# Refining a minibinder against a DoxX family protein

The target, a DoxX family protein from Pseudomonadota: MRTDGLNRLDQHLWLLLRLTLAGLLAAHGWARLLGGGVVPFGEWLQTQGLPAGFYLAAAVTAYEIIATVLYALGKWVWPLTLGFVGIYSTGLLMVHAPFGWFVVGAGRNGMEYSVLLIVTLCCVGYRAYVAGKQRDGQF

The starting minibinder, 66 residues long: DPEYDDDPSPEDLAILESAFDSFIPAIAKSYDDADKKAGSGELLKIGAEPVHFFKQVKDAVLAAAQ

The two are predicted to dock like this:
């Protein structure tokens, strides 16, 4: 049994990070939905060669709004991480890569934030994967 | 929740259901507003029947989340 205060602090810091990620991602989904951005996003996806762009735009927006609830609650964190990484890696390559690295200051709309986001999602997701394996006895 | 409990409580399921119930009318309104601006009705046909589709997604996710 681990009972030291540092172990408890570590658990709360990971919870804080997970909740922060869920909130940031949900904000993107709600901002797009309430700002009238879903249809233009779908149109843009179709110009990129994705013929189901309107369905995809709605699905991405739904994922950001709904999957983040499960993510915040600590449910299905690992498989949901795979979906988030897929979405934001696609966004990294299609949207941010043409602008270079820097989001602000030395650049504009670059990859910098997306890389940090993907890395932190992977950290939270992998920790959830390991915790699940230990619970199931596979480690 | 340091242990990542995979079994949702009734309270967790209510929160998830509430998120769907907020999302479904909002996505439907978003497509309806865009279609009215375009004046054709084609976005609703092309972009899906969002209420029906996402109600089925809601039911599947809530069942899977148990």
């Amino acid at each position: 049994m681990r009972t030291d205060g540092l172990n408890r602090l570590d658990q709360h810091l990971w919870l804080l990070l997970r909740l922060t990620l869920a909130g940031l991602l949900a904000a993107h989904g709600w901002a797009r939905l309430l700002g009238g951005g879903v249809v233009p996003f779908g149109e843009w996806l179709q110009t990129q060669g994705l013929p189901a762009g309107f369905y995809l735009a709605a699905a991405v927006t739904a994922y950001e709004i709904i999957a983040t609830v499960l993510y915040a609650l600590g449910k299905w964190v690992w498989p949901l991480t795979l979906g988030f990484v897929g979405i934001y890696s696609t966004g990294l390559l299609m949207v941010h890569a043409p602008f270079g690295w820097f989001v602000v200051g030395a650049g504009r709309n670059g990859m910098e934030y997306s890389v940090l986001l993907i890395v932190t999602l992977c950290c939270v997701g992998y920790r959830a994967y390991v915790a699940g394996k230990q619970r199931d006895g596979q480690f | 929740d340091p242990e990542y409990d995979d079994d949702p409580s009734p309270e967790d399921l209510a929160i998830l259901e509430s998120a769907f119930d907020s999302f479904i009318p909002a996505i439907a309104k978003s497509y309806d507003d865009a279609d009215k601006k375009a004046g054709s009705g084609e976005l609703l046909k092309i972009g899906a029947e969002p209420v029906h589709f996402f109600k089925q997604v809601k039911d599947a996710v809530l069942a899977a989340a148990q």

The site is a largely hydrophobic surface of the target's helices. The binder's first helix runs from target Leu73 and Leu70, past Ile66 and Ala62, to Leu33, Val38 and Val39. Its second helix meets target Phe54, Ala58 and Trp76, while its N-terminal loop lies by target Lys75 and Arg135.

Everything said here about binding, structures and outcomes alike, comes from computed predictions rather than measurements. Each candidate is made from the running best, initially the starting design, and compared with it.

## 1. p.Leu16Gly + p.Val61Ser

The pair p.Leu16Gly + p.Val61Ser is predicted to weaken binding greatly and is discarded. Binder Leu16, in the first helix, rests against target Val69 and Leu70, while Val61, in the second, only grazes target Trp76. The mutant cannot be placed reliably, so its contacts are unknown. Glycine removes a hydrophobic side chain and tends to destabilize helices, a plausible cause, though the serine may contribute.

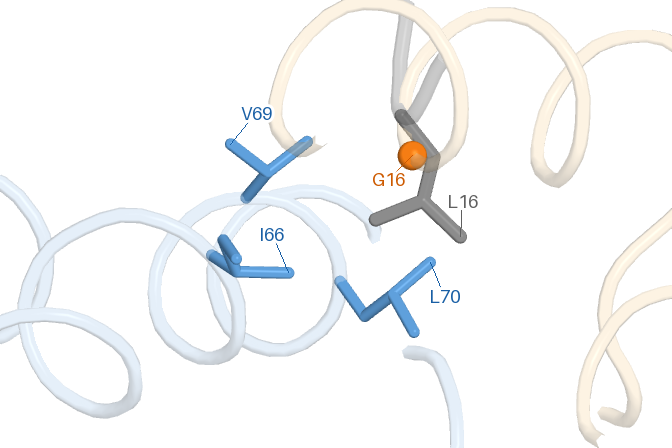
The site of p.Leu16Gly, with the old side chain in gray, the new residue in orange, and target Ile66, Val69 and Leu70 in blue. Each close-up shows one of several predicted models, with close polar atoms joined by dashes; the text follows the consensus of the predictions, so the two can differ.

## 2. p.Asp12Glu + p.Ser30Glu

With p.Asp12Glu + p.Ser30Glu, the candidate ranks higher and becomes the running best. Binder residue 12 lies against target Leu73 either way. Farther along the first helix, Ser30 hardly reaches the target, whereas Glu30 fits against target Gly36, Val38 and Val39 and hydrogen-bonds to the backbone of Gly37, Val38 and Val39. Backbone amides at the start of a helix suit a carboxylate, which may explain the gain, although the mutations are not separated.

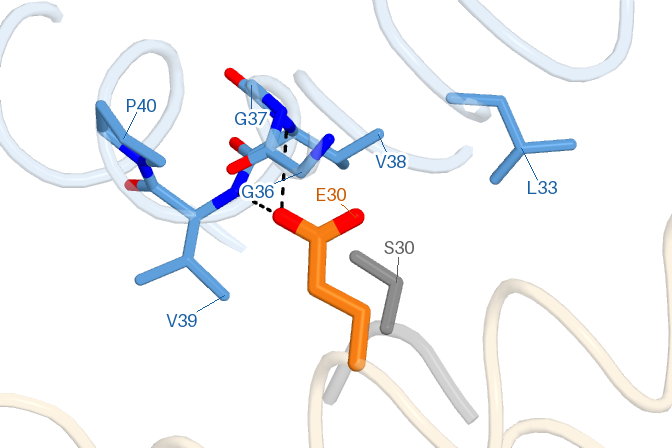
Binder p.Ser30Glu beside target Gly36, Gly37, Val38 and Val39.

## 3. p.Ile27Leu + p.Glu30Ala

Combining p.Ile27Leu + p.Glu30Ala is expected to reduce affinity, so the running best stands. Binder Leu27 keeps isoleucine's contacts with target Leu33 and Ala58 but loses Val38. Alanine at binder position 30 cannot make glutamate's hydrogen bonds to the target backbone, and their loss is the likelier cause.

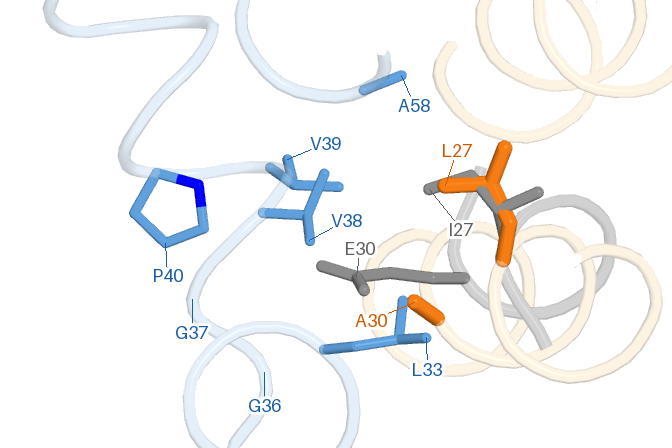
Binder p.Glu30Ala and p.Ile27Leu with target Leu33, Gly37, Val38, Val39 and Ala58.

## 4. p.Leu16Met

On its own, p.Leu16Met brings a large predicted loss and is dropped. Methionine retains target Leu70 but gives up Val69, and binder Phe23 shifts from target Ile65 to Ile66. Hydrophobicity alone seems insufficient here: branched leucine may fit better than flexible methionine, though these modest shifts do not fully explain so large an effect.

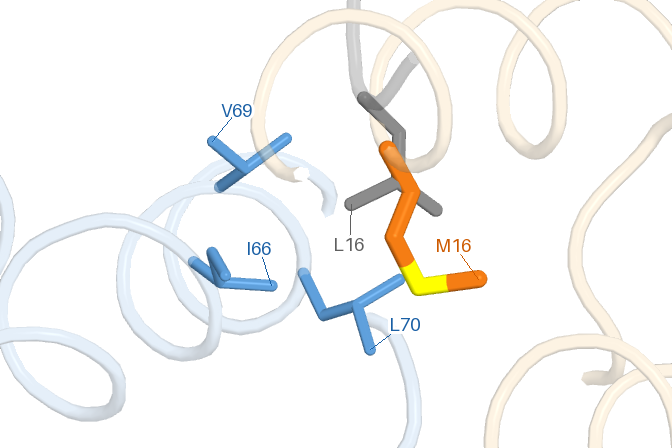
Binder p.Leu16Met near target Ile66, Val69 and Leu70.

## 5. p.Ile27Leu

The single mutation p.Ile27Leu leaves the ranking about the same and is not adopted. Leucine touches target Val38 and Ala58 but lacks isoleucine's contact with Leu33. Either isomer seems acceptable, which points to the alanine as the source of the loss in candidate 3.

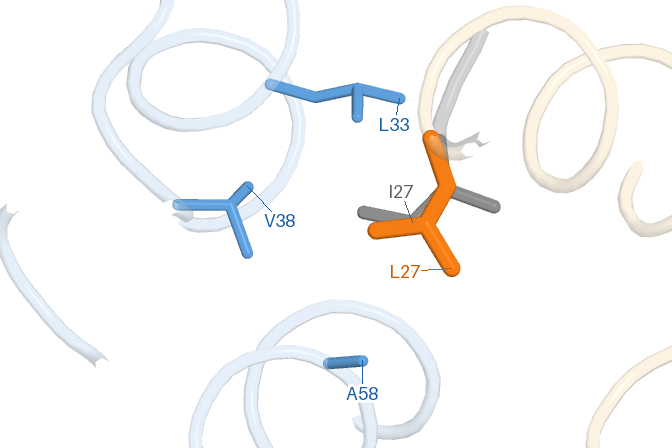
Binder p.Ile27Leu among target Leu33, Val38 and Ala58.

## 6. p.Ser22Gln

Predicted binding is essentially unchanged by p.Ser22Gln, so serine stays. Both residues lie against target Trp30 from the first helix, and the longer polar side chain finds no new partner.

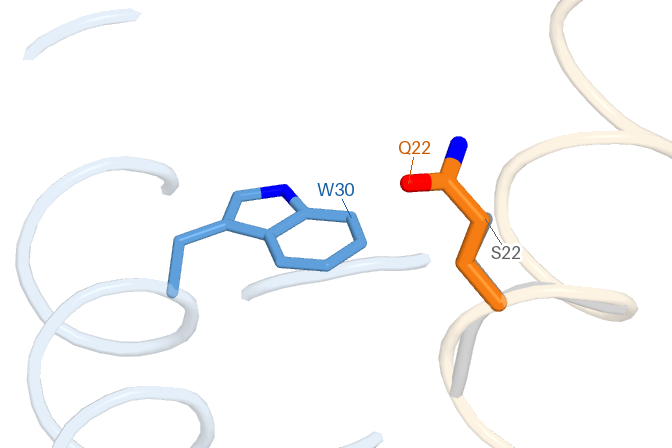
Binder p.Ser22Gln next to target Trp30.

## 7. p.Asp5Ser + p.Ile27Leu + p.Tyr31Phe

Together, p.Asp5Ser + p.Ile27Leu + p.Tyr31Phe are predicted to strengthen binding, and all are carried forward. In the binder's loop, residue 5 trades a hydrogen bond to the backbone of target Trp76 for contact with Lys75. Binder Leu27 again meets target Val38 and Ala58. Binder Phe31 keeps target Val38 and Val39 but loses tyrosine's packing and hydrogen bond with target Phe54. Elsewhere, binder Lys45 gains a salt bridge to target Glu43.

Since Leu27 alone is neutral, the gain probably involves the other mutations. A ring without a hydroxyl may suit the valines, but its effect is not isolated.

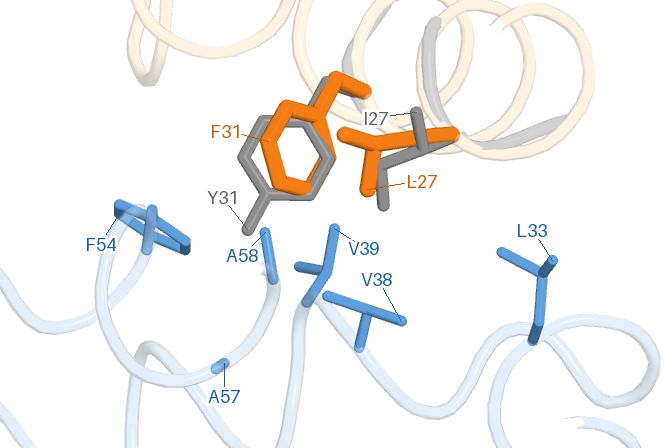
Binder p.Tyr31Phe and p.Ile27Leu with target Leu33, Val38, Val39, Phe54 and Ala58.

## 8. p.Glu30Gly + p.Ile46Tyr + p.Phe54Thr

A candidate carrying p.Glu30Gly + p.Ile46Tyr + p.Phe54Thr is far less likely to bind, by the model, and is set aside. Binder Gly30 forfeits the hydrogen bonds to the target backbone. In the second helix, binder Phe54 covers target Ala58, Ala59 and Ala62, whereas threonine makes no lasting contact. Binder residue 46 meets target Phe54 before and after. Losing a polar anchor and a hydrophobic one together could account for the size of the drop.

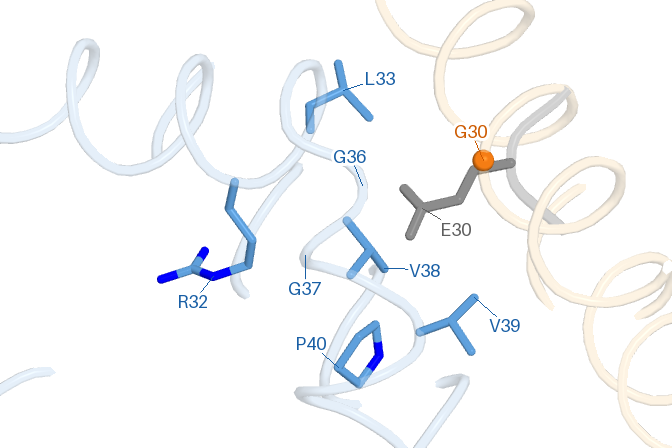
Binder p.Glu30Gly beside target Gly36, Gly37, Val38 and Val39.

## 9. p.Ser5Ala

With p.Ser5Ala, the candidate ranks about level with the running best, which is retained. Serine rests on target Lys75, while alanine only brushes Gly74 and Lys75. The hydroxyl appears to contribute little in this design.

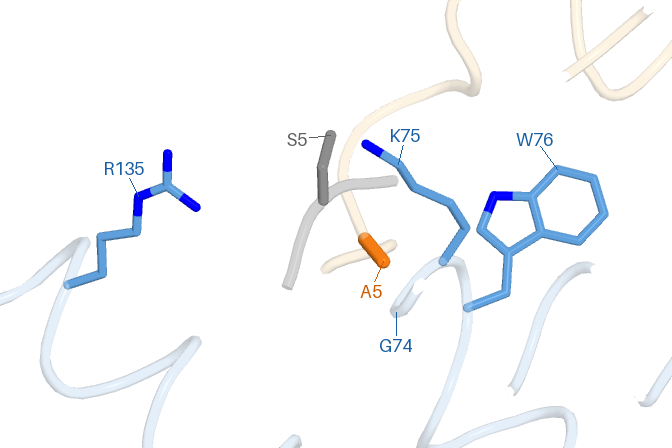
Binder p.Ser5Ala near target Gly74, Lys75, Trp76 and Arg135.

## 10. p.Pro50Tyr

Introducing p.Pro50Tyr makes no clear difference to expected affinity, and it is not kept. Proline, in the second helix, touches target Tyr55. Tyrosine also reaches target Phe54 and Ala58 and hydrogen-bonds to the Tyr55 backbone. However, the salt bridges from binder Glu12 to target Lys75 and from binder Lys45 to target Glu43 disappear, perhaps offsetting the added contacts.

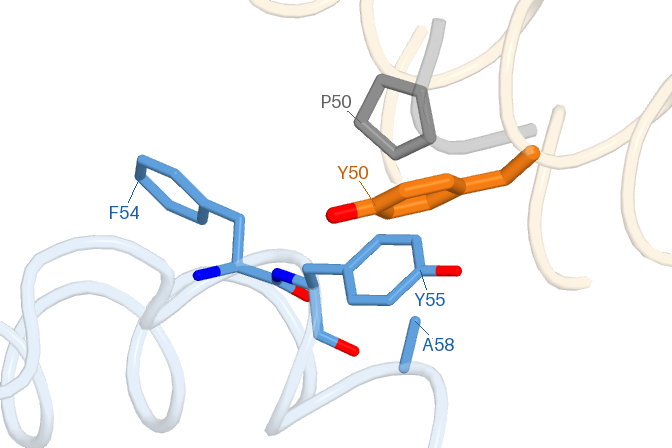
Binder p.Pro50Tyr with target Phe54, Tyr55 and Ala58.

## 11. p.Pro8Phe

The mutation p.Pro8Phe yields a predicted gain and joins the running best. Proline only skims target Leu70 and Lys75, whereas phenylalanine settles against both and against Trp76. The neighboring loop also engages: the backbones of binder Ser5 and Asp7 hydrogen-bond to target Lys75, and binder Asp6 bonds to the backbone of target Trp76. The ring probably fills a hydrophobic gap, and removing proline's constraint may help the loop align.

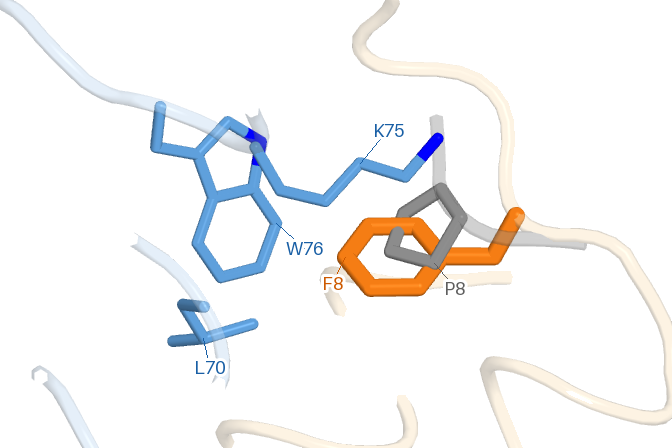
Binder p.Pro8Phe with target Leu70, Lys75 and Trp76.

## 12. p.Pro50Leu

Next, p.Pro50Leu is expected to enhance affinity, and it is carried forward. Leucine keeps target Tyr55 and adds Ala58. Binder Phe31 and Leu43 now meet target Phe54, although a salt bridge from binder Asp1 to target Arg127 is among the contacts lost. Replacing proline may steady the helix, but tyrosine brings no gain in the earlier background, so leucine's smaller, aliphatic shape probably matters too.

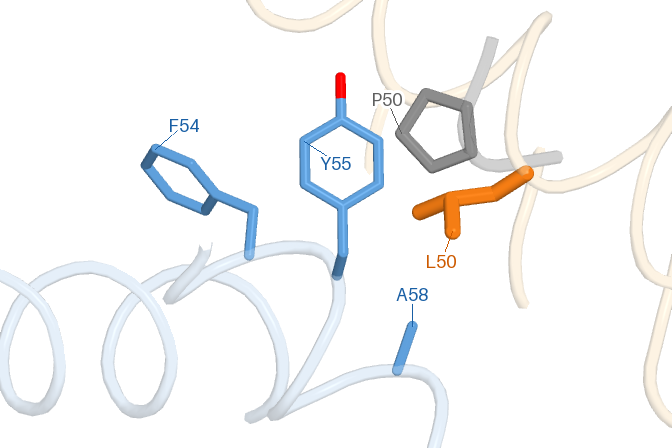
Binder p.Pro50Leu with target Phe54, Tyr55 and Ala58.

## 13. p.Glu3Leu + p.Glu30Phe + p.Glu49Gln

The ranking hardly moves with p.Glu3Leu + p.Glu30Phe + p.Glu49Gln, and none is adopted. Binder residue 3 exchanges salt bridges with target Arg18 and Arg127 for packing against Gln11 and Leu15, plus a hydrogen bond from its own backbone to Arg18. Binder Gln49 preserves a hydrogen bond to target Tyr55. Binder Phe30 loses glutamate's hydrogen bonds but lies against target Leu33, Leu34 and Gly36. That hydrophobic contact may compensate in a way alanine and glycine cannot, though the other mutations could mask a cost.

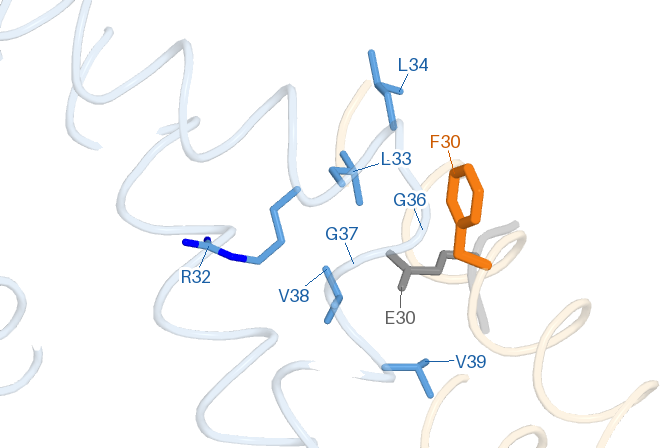
Binder p.Glu30Phe beside target Leu33, Leu34, Gly36 and Val38.

## 14. p.Glu30Asp

Shortening the acid with p.Glu30Asp leaves predicted affinity about the same, and glutamate remains. Aspartate no longer reaches target Val39 but still hydrogen-bonds to the backbone of Gly37 and Val38. This suggests that the carboxylate matters more than its exact reach.

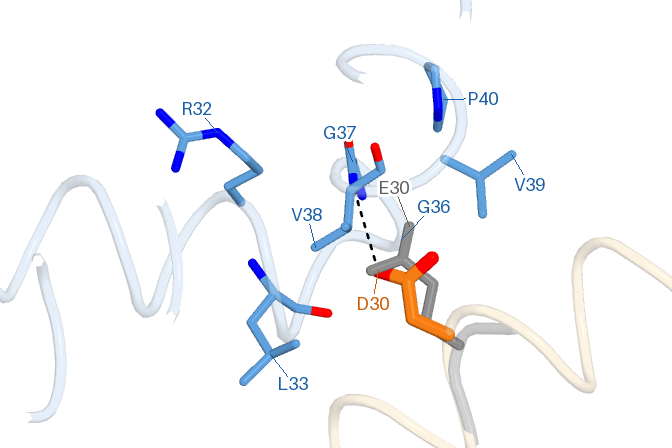
Binder p.Glu30Asp beside target Gly36, Gly37, Val38 and Val39.

## 15. p.Asp6Met + p.Ser22Phe + p.Ala65Leu

The candidate with p.Asp6Met + p.Ser22Phe + p.Ala65Leu ranks lower and is discarded. Binder Phe22 extends from target Trp30 to Leu33 and Leu34, and binder Leu65 makes fuller contact with target Trp76. Binder Met6 also touches that tryptophan but loses aspartate's hydrogen bond to its backbone, while binder Tyr4 loses target Val77, Ala128 and Ala131. A disturbed loop may outweigh the new packing, although no single mutation can be blamed.

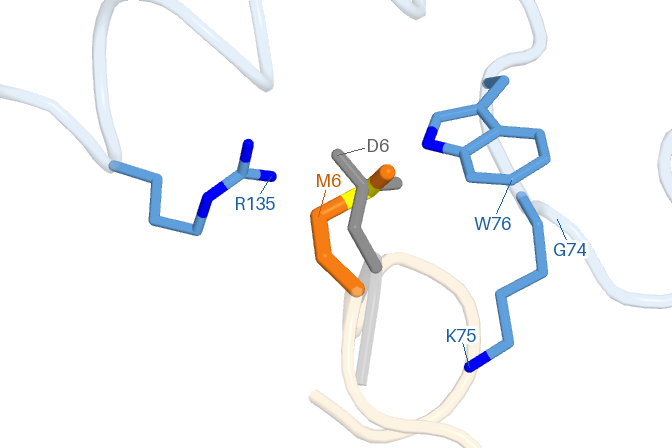
Binder p.Asp6Met near target Gly74, Lys75, Trp76 and Arg135.

## 16. p.Asp7Glu + p.Ala64Ile

Neither gain nor loss is predicted for p.Asp7Glu + p.Ala64Ile, so the running best holds. Binder residue 7 bonds to target Lys75 through its own backbone, which either acid can do. Near the end of the second helix, Ile64 meets target Trp76 as alanine does, with no apparent benefit from its bulk.

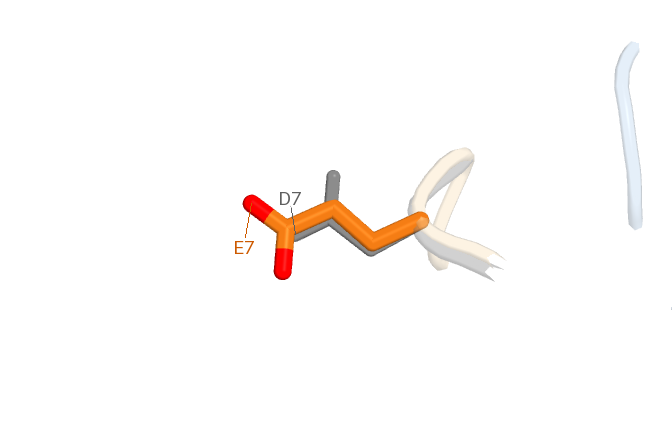
Binder p.Asp7Glu, with no target residue near enough to be drawn.

## 17. p.Glu3Pro

With p.Glu3Pro, the candidate is about as likely to bind, by the model, and glutamate is retained. The salt bridges to target Arg18 and Arg127 vanish, leaving proline in faint contact with Arg135, while binder Tyr4 picks up target Gly74. As in candidate 13, these bridges look dispensable, perhaps because water competes for the charges.

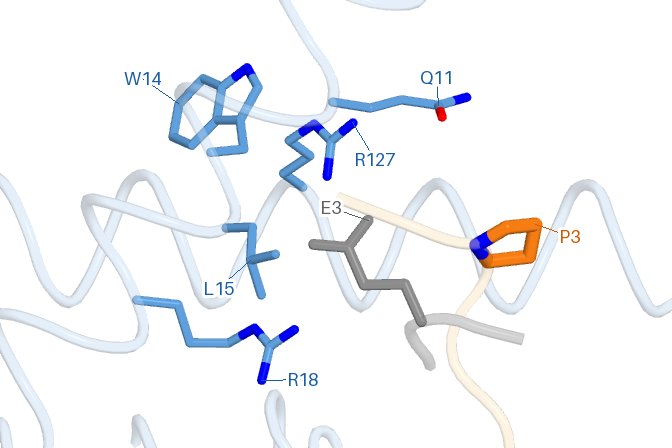
Binder p.Glu3Pro with target Gln11, Trp14, Leu15, Arg18 and Arg127.

## 18. p.Asp7Trp + p.Phe54Ile + p.Ala65Tyr

The combination p.Asp7Trp + p.Phe54Ile + p.Ala65Tyr is predicted to weaken binding and is not kept. Binder Trp7 preserves the backbone hydrogen bond to target Lys75, but binder Ile54 loses phenylalanine's hold on target Ala58 and Ala62. Binder Tyr65 moves onto target Trp76 as binder Phe8 and Ala64 lose it. Both candidates that shrink binder Phe54 rank lower, suggesting that its reach matters, though crowding at the tryptophan could also contribute here.

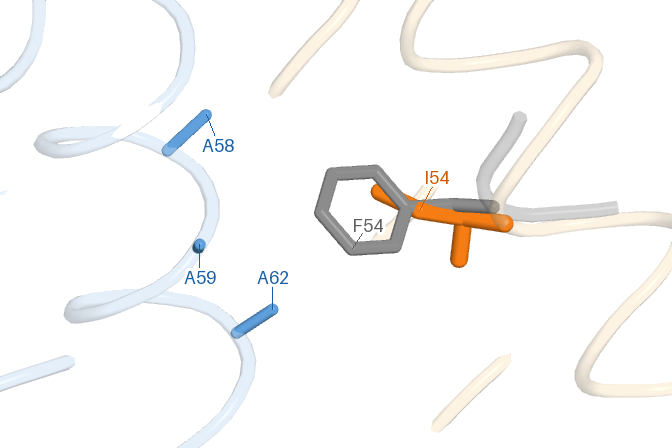
Binder p.Phe54Ile opposite target Ala58, Ala59 and Ala62.

## The resulting design

Candidate 12 is the overall best, ranking far higher than the start and with a confidently predicted interface. It carries p.Asp5Ser + p.Pro8Phe + p.Asp12Glu + p.Ile27Leu + p.Ser30Glu + p.Tyr31Phe + p.Pro50Leu.

Its sequence: DPEYSDDFSPEELAILESAFDSFIPALAKEFDDADKKAGSGELLKIGAELVHFFKQVKDAVLAAAQ

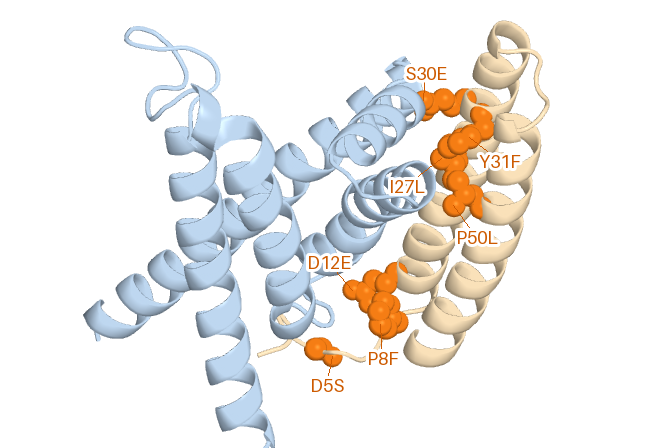
The whole final complex, with the target in pale blue, the binder in pale orange, and side chains that differ from the start as orange spheres.

## What this target wants from a binder

The predictions favor a closely fitted hydrophobic face. On the binder's first helix, Leu16, Phe20, Phe23, Leu27 and Phe31 cover the target from Leu70 to Val39. On the second, they favor leucine at position 50 against target Tyr55 and Ala58, and probably a large ring at position 54 over target Ala58 and Ala62. In the loop, phenylalanine at position 8 suits target Leu70, Lys75 and Trp76. Single mutations give the clearest support for binder positions 8, 16 and 50.

The favored polar contacts appear to be those with the target backbone: an acid at binder position 30 by target Gly37 and Val38, and possibly binder Asp6 at target Trp76. Phenylalanine may be an alternative at position 30, and the salt bridges of binder Glu3 seem optional.

The predictions argue against methionine at binder position 16. Less directly, through combined mutations, they disfavor glycine there, alanine or glycine at 30, and smaller side chains at 54. Extra bulk at binder positions 22, 64 and 65 brings no predicted benefit in the candidates tried, even where it adds contacts.